The target was the regulatory protein RecX from Bacteroidota, possibly a single domain of it.

Target sequence: MKEVSENNVYKEALSKLEHYCAYQERCTIEIQQKLKDYDLSADDKKNLISHLIDSDLLNENRFALQYSRGKFRIKEWGKFRIQRQLRSKRISEETIQHALDQLDPNEYIEVFNALAIRKLEGIKTDHSLRKRKKLADLLLYRGWESELVYDKVRELIP

Starting binder sequence: MMTPEQKKEMEELLEILEKAGPDGFRDFLALLEVPEIPSSEMIFELFMAAMEKFGKTEEDLED

Backbone model:
């Protein structure tokens, strides 16, 4: 019977996705990708996602906050790199901005300063112009603001 | 968030970088220190676009 068969697949998918969300914060795209493994209608997938949201297992604000803190602290990414990655996960601009605004401004600068010094220590050329360029490129690539980057480069490599 | 005008300007700058090639990419990054450079966000996005265009990674920057 079609309804019984879809109900069993739906219950299996729901149980798996509940554990998937409980293990780690997820964004909607991750849930949609996981649901491709199941023979469910578009309406059933939408209902399953709505259930995860209603039960607070799927929360894109919480996801963005945790993602931002993690990438900032572990990868030492600046706000632009984090923002770029959250956009690729189709997180809304409002949610992204809120998450970035929760990064502590003093910690933000402290991590940047420490990173700049560490990256400078790894640059092997003695040619000052090349050293400035290499340091700037390394910091820009990680998404740090250009004003911070160039001011620090001038400070560290006069 | 980039405005439509800023996005169009970024696309024009990327076309210039494409025509200049990898050496032009390096010269463009040096010009980013001039006072009338676009917003910090635009500079980052253009830098990332150039890295992707030329297949560069963080390891390449360290060499």
């Amino acid at each position: 019977m079609k309804e019984v068969s879809e109900n069993n697949v739906y219950k299996e998918a729901l149980s798996k996705l509940e554990h998937y969300c409980a293990y780690q914060e997820r964004c909607t795209i991750e849930i949609q990708q996981k649901l491709k493994d199941y023979d469910l209608s578009a309406d059933d997938k939408k209902n399953l996602i709505s259930h995860l949201i209603d039960s607070d297992l799927l929360n894109e604000n919480r996801f963005a906050l945790q993602y931002s803190r993690g990438k900032f602290r572990i990868k030492e990414w600046g706000k632009f790199r984090i923002q770029r990655q959250l956009r690729s996960k189709r997180i809304s601009e409002e949610t992204i901005q809120h998450a970035l605004d929760q990064l502590d401004p003093n910690e933000y600068i402290e991590v940047f300063n420490a990173l700049a010094i560490r990256k400078l220590e790894g640059i092997k050329t003695d040619h000052s112009l090349r050293k400035r360029k290499k340091l700037a490129d390394l910091l820009l690539y990680r998404g740090w603001e250009s004003e911070l980057v160039y001011d620090k480069v001038r400070e560290l490599i006069p | 968030m980039m405005t439509p005008e800023q996005k169009k300007e970024m696309e024009e700058l990327l076309e210039i970088l494409e025509k200049a090639g990898p050496d032009g990419f390096r010269d463009f990054l040096a010009l980013l220190e001039v006072p009338e450079i676009p917003s910090s966000e635009m500079i980052f996005e253009l830098f990332m676009a150039a890295m992707e265009k030329f297949g560069k990674t963080e390891e390449d920057l360290e060499d």

No binder described here was made or assayed; all structures and binding effects were computed.

The first design combined E41R, E45N and E52D in binder helix 3. E41 had contacted target F80, Q83 and R87, while E45 and E52 formed salt bridges with target R84. Predicted binding deteriorated relative to the starting sequence, which remained the parent sequence. No reliable pose emerged. Removing acids and adding arginine beside a basic surface was plausibly unfavorable, although the individual effects were unresolved.

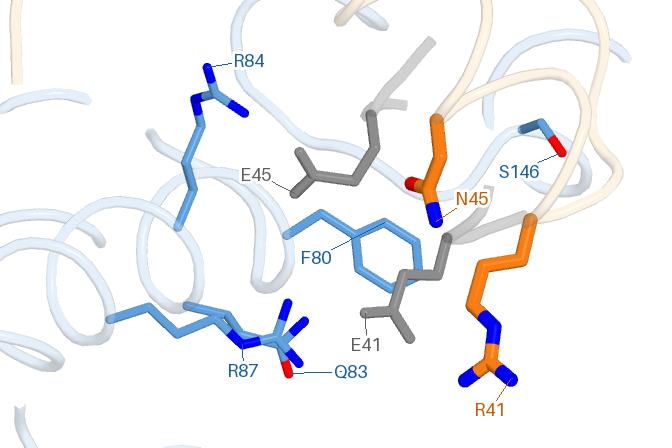
E41R and E45N overlaid on the parent pose near target F80, R84 and R87, with old side chains gray, new ones orange and target residues blue. Dashes in these pictures mark polar contacts in a single prediction; the description keeps to bonds found in a majority of the models.

The next design carried F44P, E45Q, E58V and L61Y. F44 had packed against target F80, R81, R84 and G143, and L61 against D137, L138 and Y141; E45 and E58 paired with target R84 and R142. The binder showed a predicted loss in affinity and could not be placed reliably. Proline may have disrupted helix 3, and both ion pairs lost their acids.

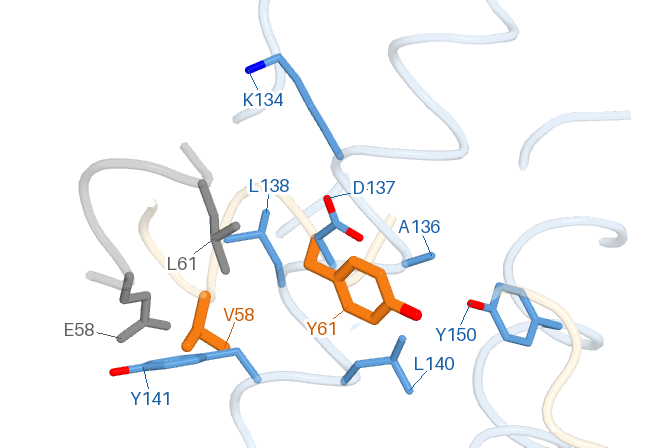
L61Y and E58V overlaid on the parent pose near target D137, L138 and Y141.

E41M alone replaced the glutamate that hydrogen-bonded to target Q83 and paired with R87. The variant was predicted to be affinity-lowering, with no dependable pose. Methionine could in principle still pack against target F80, suggesting that the carboxylate was what mattered.

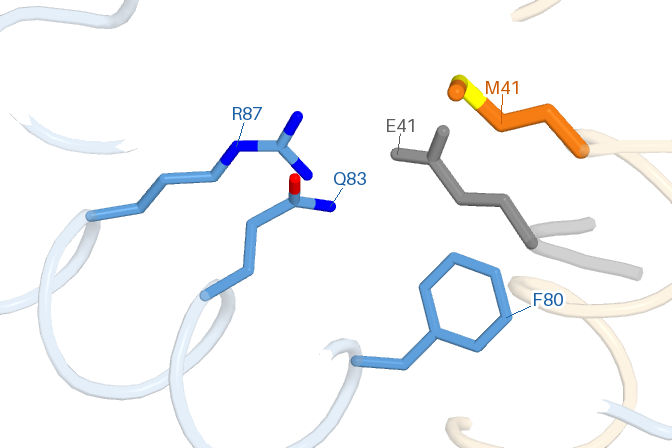
E41M overlaid on the parent pose near target F80, Q83 and R87.

R26Y changed a helix 2 residue with no persistent target contact. With it in place, modelled binding was stronger, and this design became the parent sequence. Y26 only grazed target K133 and D137. Binder S40 and I43 gained packing on target E145 and L140, while binder E33 approached the like-charged target D137. Removing a positive charge near K133 may have helped, but the contacts offered no clear explanation.

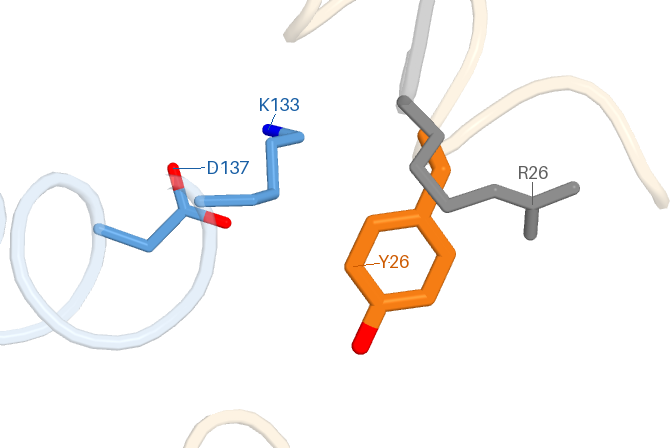
R26Y beside target K133 and D137.

M10F, A30D and P35A followed; of the original residues, only A30 reached the target, brushing K133. Predicted binding became much better, and all three were carried forward. D30 formed a salt bridge with target K133, whereas F10 and A35 made no steady contact. Binder E33 no longer crowded target D137, although the I43 contact with target L140 and a bridge from E58 to target K119 were lost. The new ion pair was a likely contributor but was not tested alone.

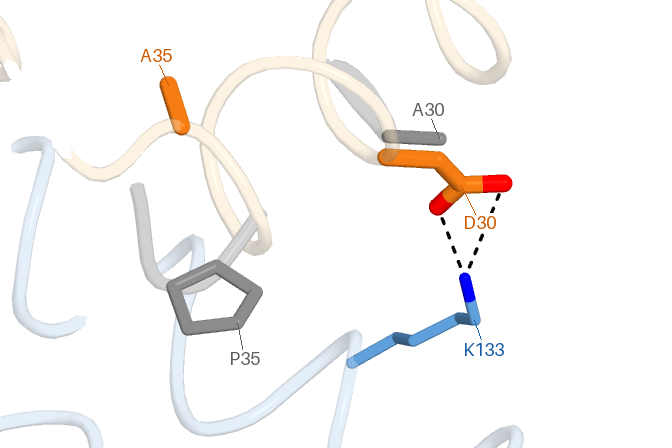
A30D and P35A, with target K133.

The next design introduced G21E, E33K, V34E and I37T. Only E33 had a steady contact, packing against target Y150. Computed binding was improved, and the parent sequence took on all four. K33 paired with target D137 and packed against K133, A136 and Y150, while binder D30 added packing on K133. The other new residues stayed off the target. Charge reversal beside D137 offered a plausible, though unisolated, explanation.

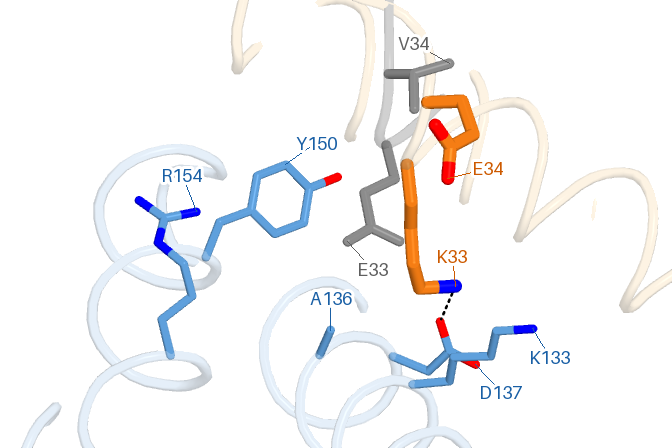
E33K and V34E near target K133, D137 and Y150.

P38L, E45D and A49K altered two noncontacting positions and the glutamate paired with target R84. Predicted binding improved over the parent sequence, and the substitutions were kept. None of the new residues contacted the target steadily, so the contacts did not explain the gain. The salt bridge from position 45 appeared dispensable.

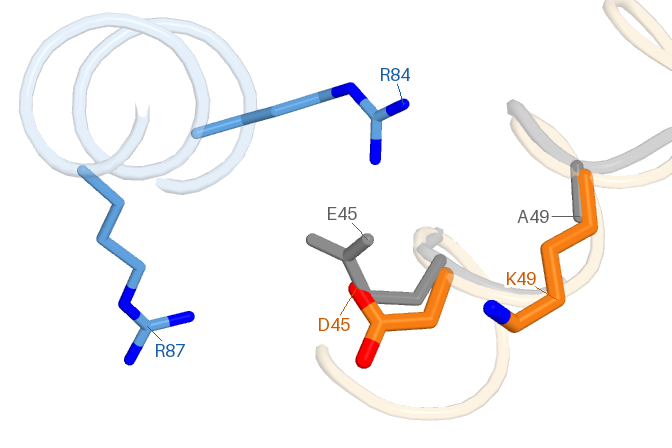
E45D and A49K near target R84 and R87.

L61K replaced the helix 4 leucine that packed against target D137 and Y141. The binder showed a large predicted loss in affinity, and its pose was uncertain. Despite the nearby aspartate, this site apparently suited a compact hydrophobic side chain better than a charged one.

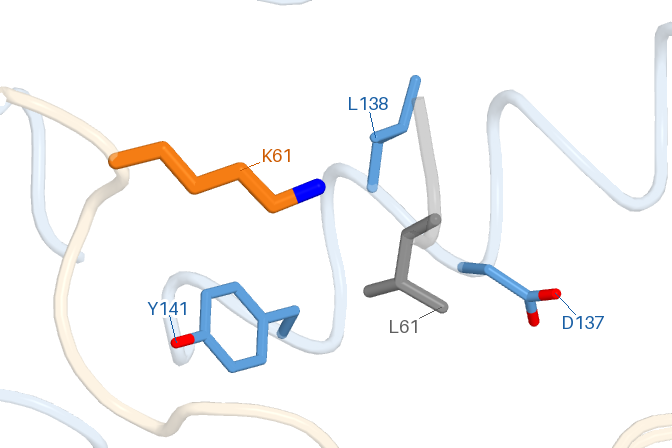
L61K overlaid on the parent pose near target D137, L138 and Y141.

L61P changed the same leucine, again at its contact with target D137 and Y141. This variant was predicted to be strongly affinity-lowering and gave no reliable complex. Proline probably could not reproduce the leucine packing and may also have distorted the helix end.

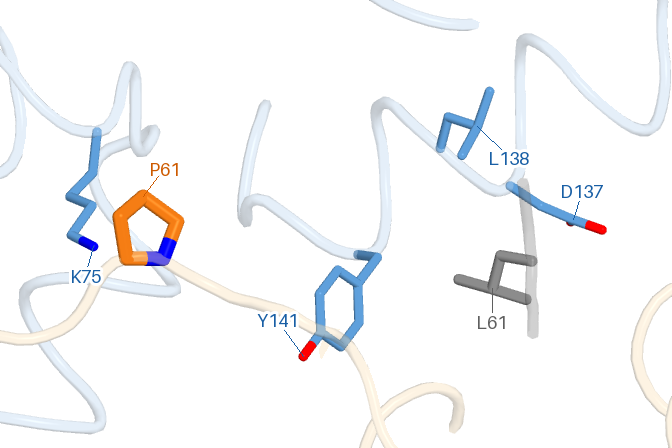
L61P overlaid on the parent pose near target D137, L138 and Y141.

K33Q, E41L and M48E were applied together. K33 and E41 had paired with target D137 and R87, and M48 had packed against target R84 and Y141. With these in place, modelled binding was far weaker. Q33 hydrogen-bonded to target D137 and the K133 backbone, L41 retained only F80 packing, and E48 paired with R84 but left Y141. The new polar contacts, and some added packing elsewhere, apparently did not offset the lost ion pairs and methionine packing.

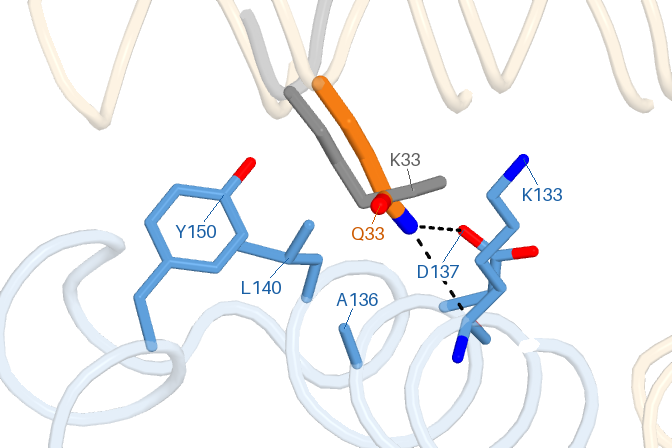
K33Q among target K133, D137 and Y150.

Another design comprised L29Y, S40P, F44Y and M51L. L29 had grazed target D137, S40 had hydrogen-bonded to the side chain and backbone of target S146, F44 lay against target F80, R81, R84 and G143, and M51 against target Y141. Predicted binding became much worse, without a trustworthy pose. Loss of the serine hydroxyl was one possible cause among several.

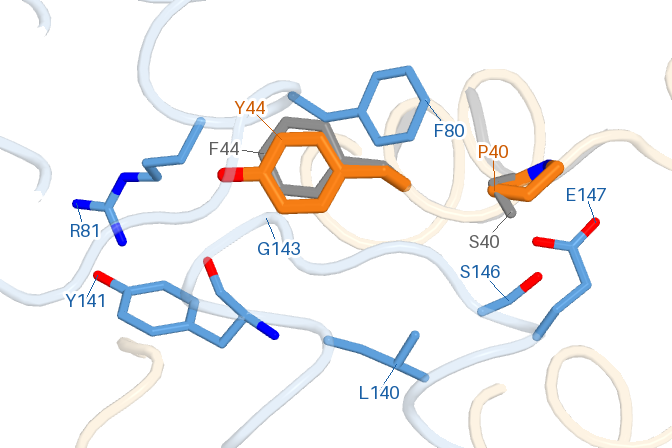
F44Y and S40P overlaid on the parent pose near target F80, R81 and S146.

Y26K, K33G, F44Y and D45E came next. Y26 had brushed target D137, K33 paired with it, F44 occupied the site beside target F80, and D45 had no steady contact. Computed binding was severely impaired. K26 made no steady contact, and G33 only skimmed target Y150. Y44 kept the phenylalanine contacts and added target L140, while E45 regained the R84 bridge. These gains seemingly could not compensate for weakened helix 2 contacts, though the tyrosine hydroxyl may have carried its own cost.

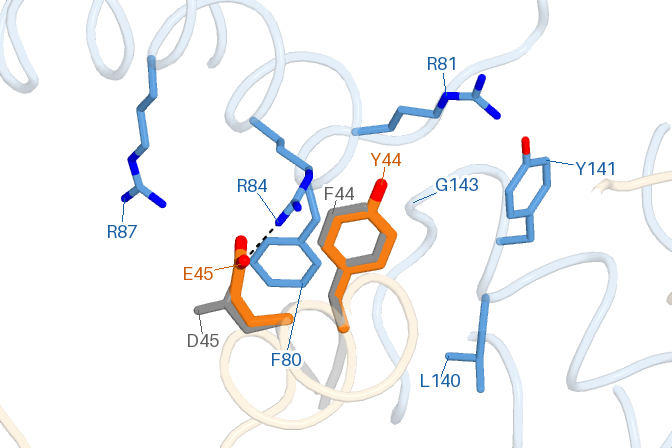
F44Y and D45E near target F80, R81, R84 and L140.

F44W, L61Y and E62D changed the phenylalanine beside target F80, the leucine on target D137 and Y141, and the glutamate that paired with target K119 and packed on L138. Predicted binding deteriorated sharply. W44 added a hydrogen bond to the target L140 backbone, and binder Y61 and Y26 hydrogen-bonded to target D137. However, binder K33 lost its bridge to D137, and the shorter D62 lost K119 and L138. The larger rings may have rearranged the interface at the expense of its ion pairs.

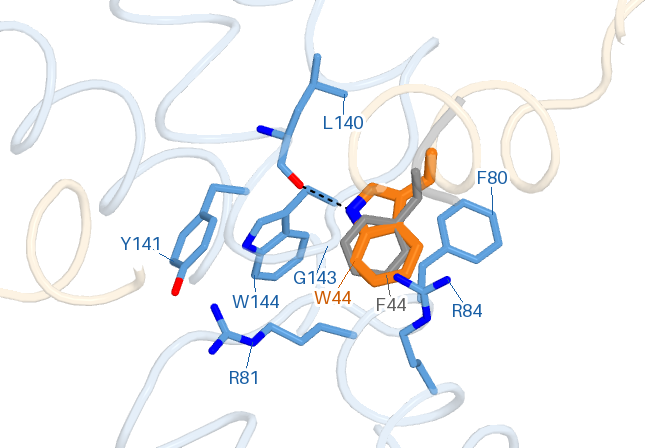
F44W among target F80, R81, R84 and L140.

E58N alone replaced the glutamate that packed against target Y141 and paired with R142. The binder showed a large predicted loss in affinity. N58 kept the Y141 contact but not the salt bridge, and binder K33 shifted its packing from target K133 to A136. The result pointed to a need for negative charge with enough reach for R142.

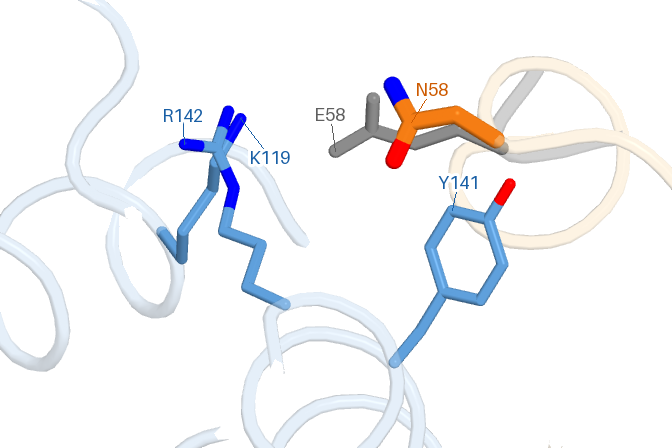
E58N near target K119, Y141 and R142.

S40F, F47H and L61W replaced the serine bonded to target S146, the phenylalanine on target D137, L140 and Y141, and the leucine on D137 and Y141. The variant was predicted to be strongly affinity-lowering and could not be positioned reliably. Added bulk at 40 and 61 or greater polarity at 47 could each have disturbed the fit.

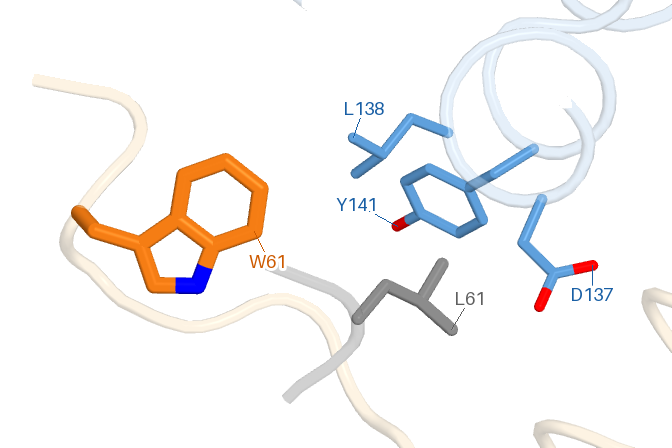
L61W overlaid on the parent pose near target D137, L138 and Y141.

K33G, S40P and F44Y changed the residues contacting target D137, S146 and F80, respectively. With this combination, modelled binding was far weaker. G33 lost the D137 bridge, and P40 retained F80 packing but no hydrogen bonds to S146. Y44 again added target L140. The missing polar contacts were a likely cause, although F44Y was never assessed alone.

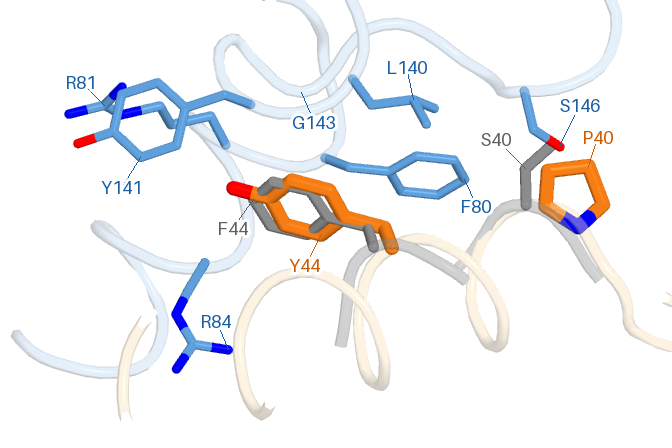
F44Y and S40P near target F80, R84, L140 and S146.

L32F, E41K and E62D altered a leucine that grazed target Y150 and the glutamates paired with target R87 and K119. Predicted binding became much worse, with no dependable pose. K41 would probably repel R87, consistent with the decline in every design lacking E41, and D62 may have been too short to reach K119.

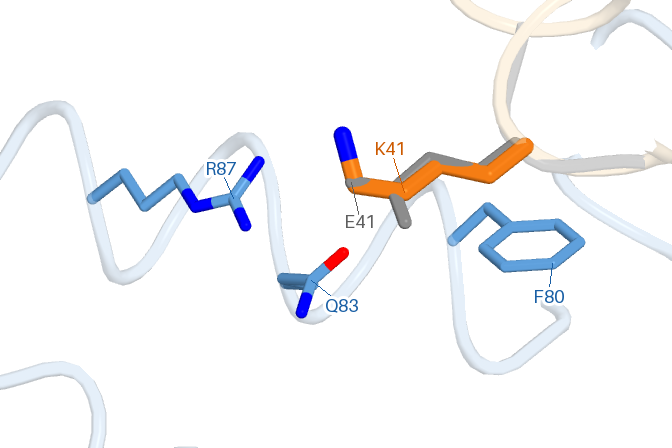
E41K overlaid on the parent pose near target F80, Q83 and R87.

The best design overall carried M10F, G21E, R26Y, A30D, E33K, V34E, P35A, I37T, P38L, E45D and A49K. It had a confidently modelled interface and was predicted to bind far better than the starting binder.

Final binder sequence: MMTPEQKKEFEELLEILEKAEPDGFYDFLDLLKEAETLSSEMIFDLFMKAMEKFGKTEEDLED

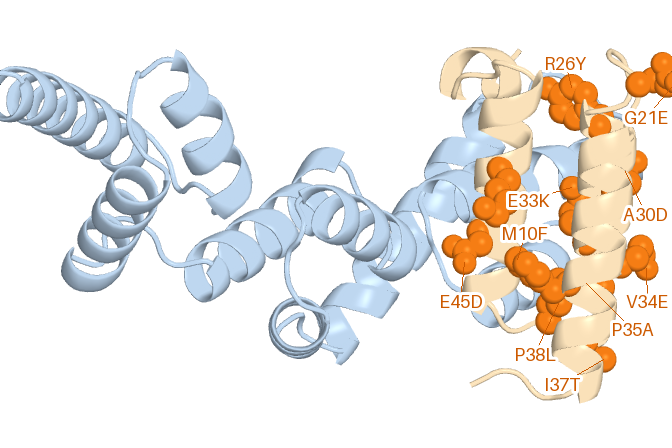
The final complex, with the target pale blue, the binder pale orange and side chains differing from the start as orange spheres.

The predictions favored a hydrophobic core bordered by matched charges. Binder F44 lay against target F80, R81, R84 and G143, while F47, M48, M51 and L61 gathered around target Y141. At the edges, they favored glutamates at binder positions 41, 58 and 62 for target R87, R142 and K119, aspartate at 30 for K133, lysine at 33 for D137, and a small hydroxyl side chain at 40 for S146. An ion pair from position 45 was not required. Single substitutions supported E41, E58 and L61 most directly, and also favored tyrosine over arginine at 26; the other preferences rested on contacts and combined changes. The predictions argued against neutralizing, reversing or shortening the retained glutamates, placing lysine at 61, introducing proline at interface helix positions, and enlarging core residues merely to add contacts.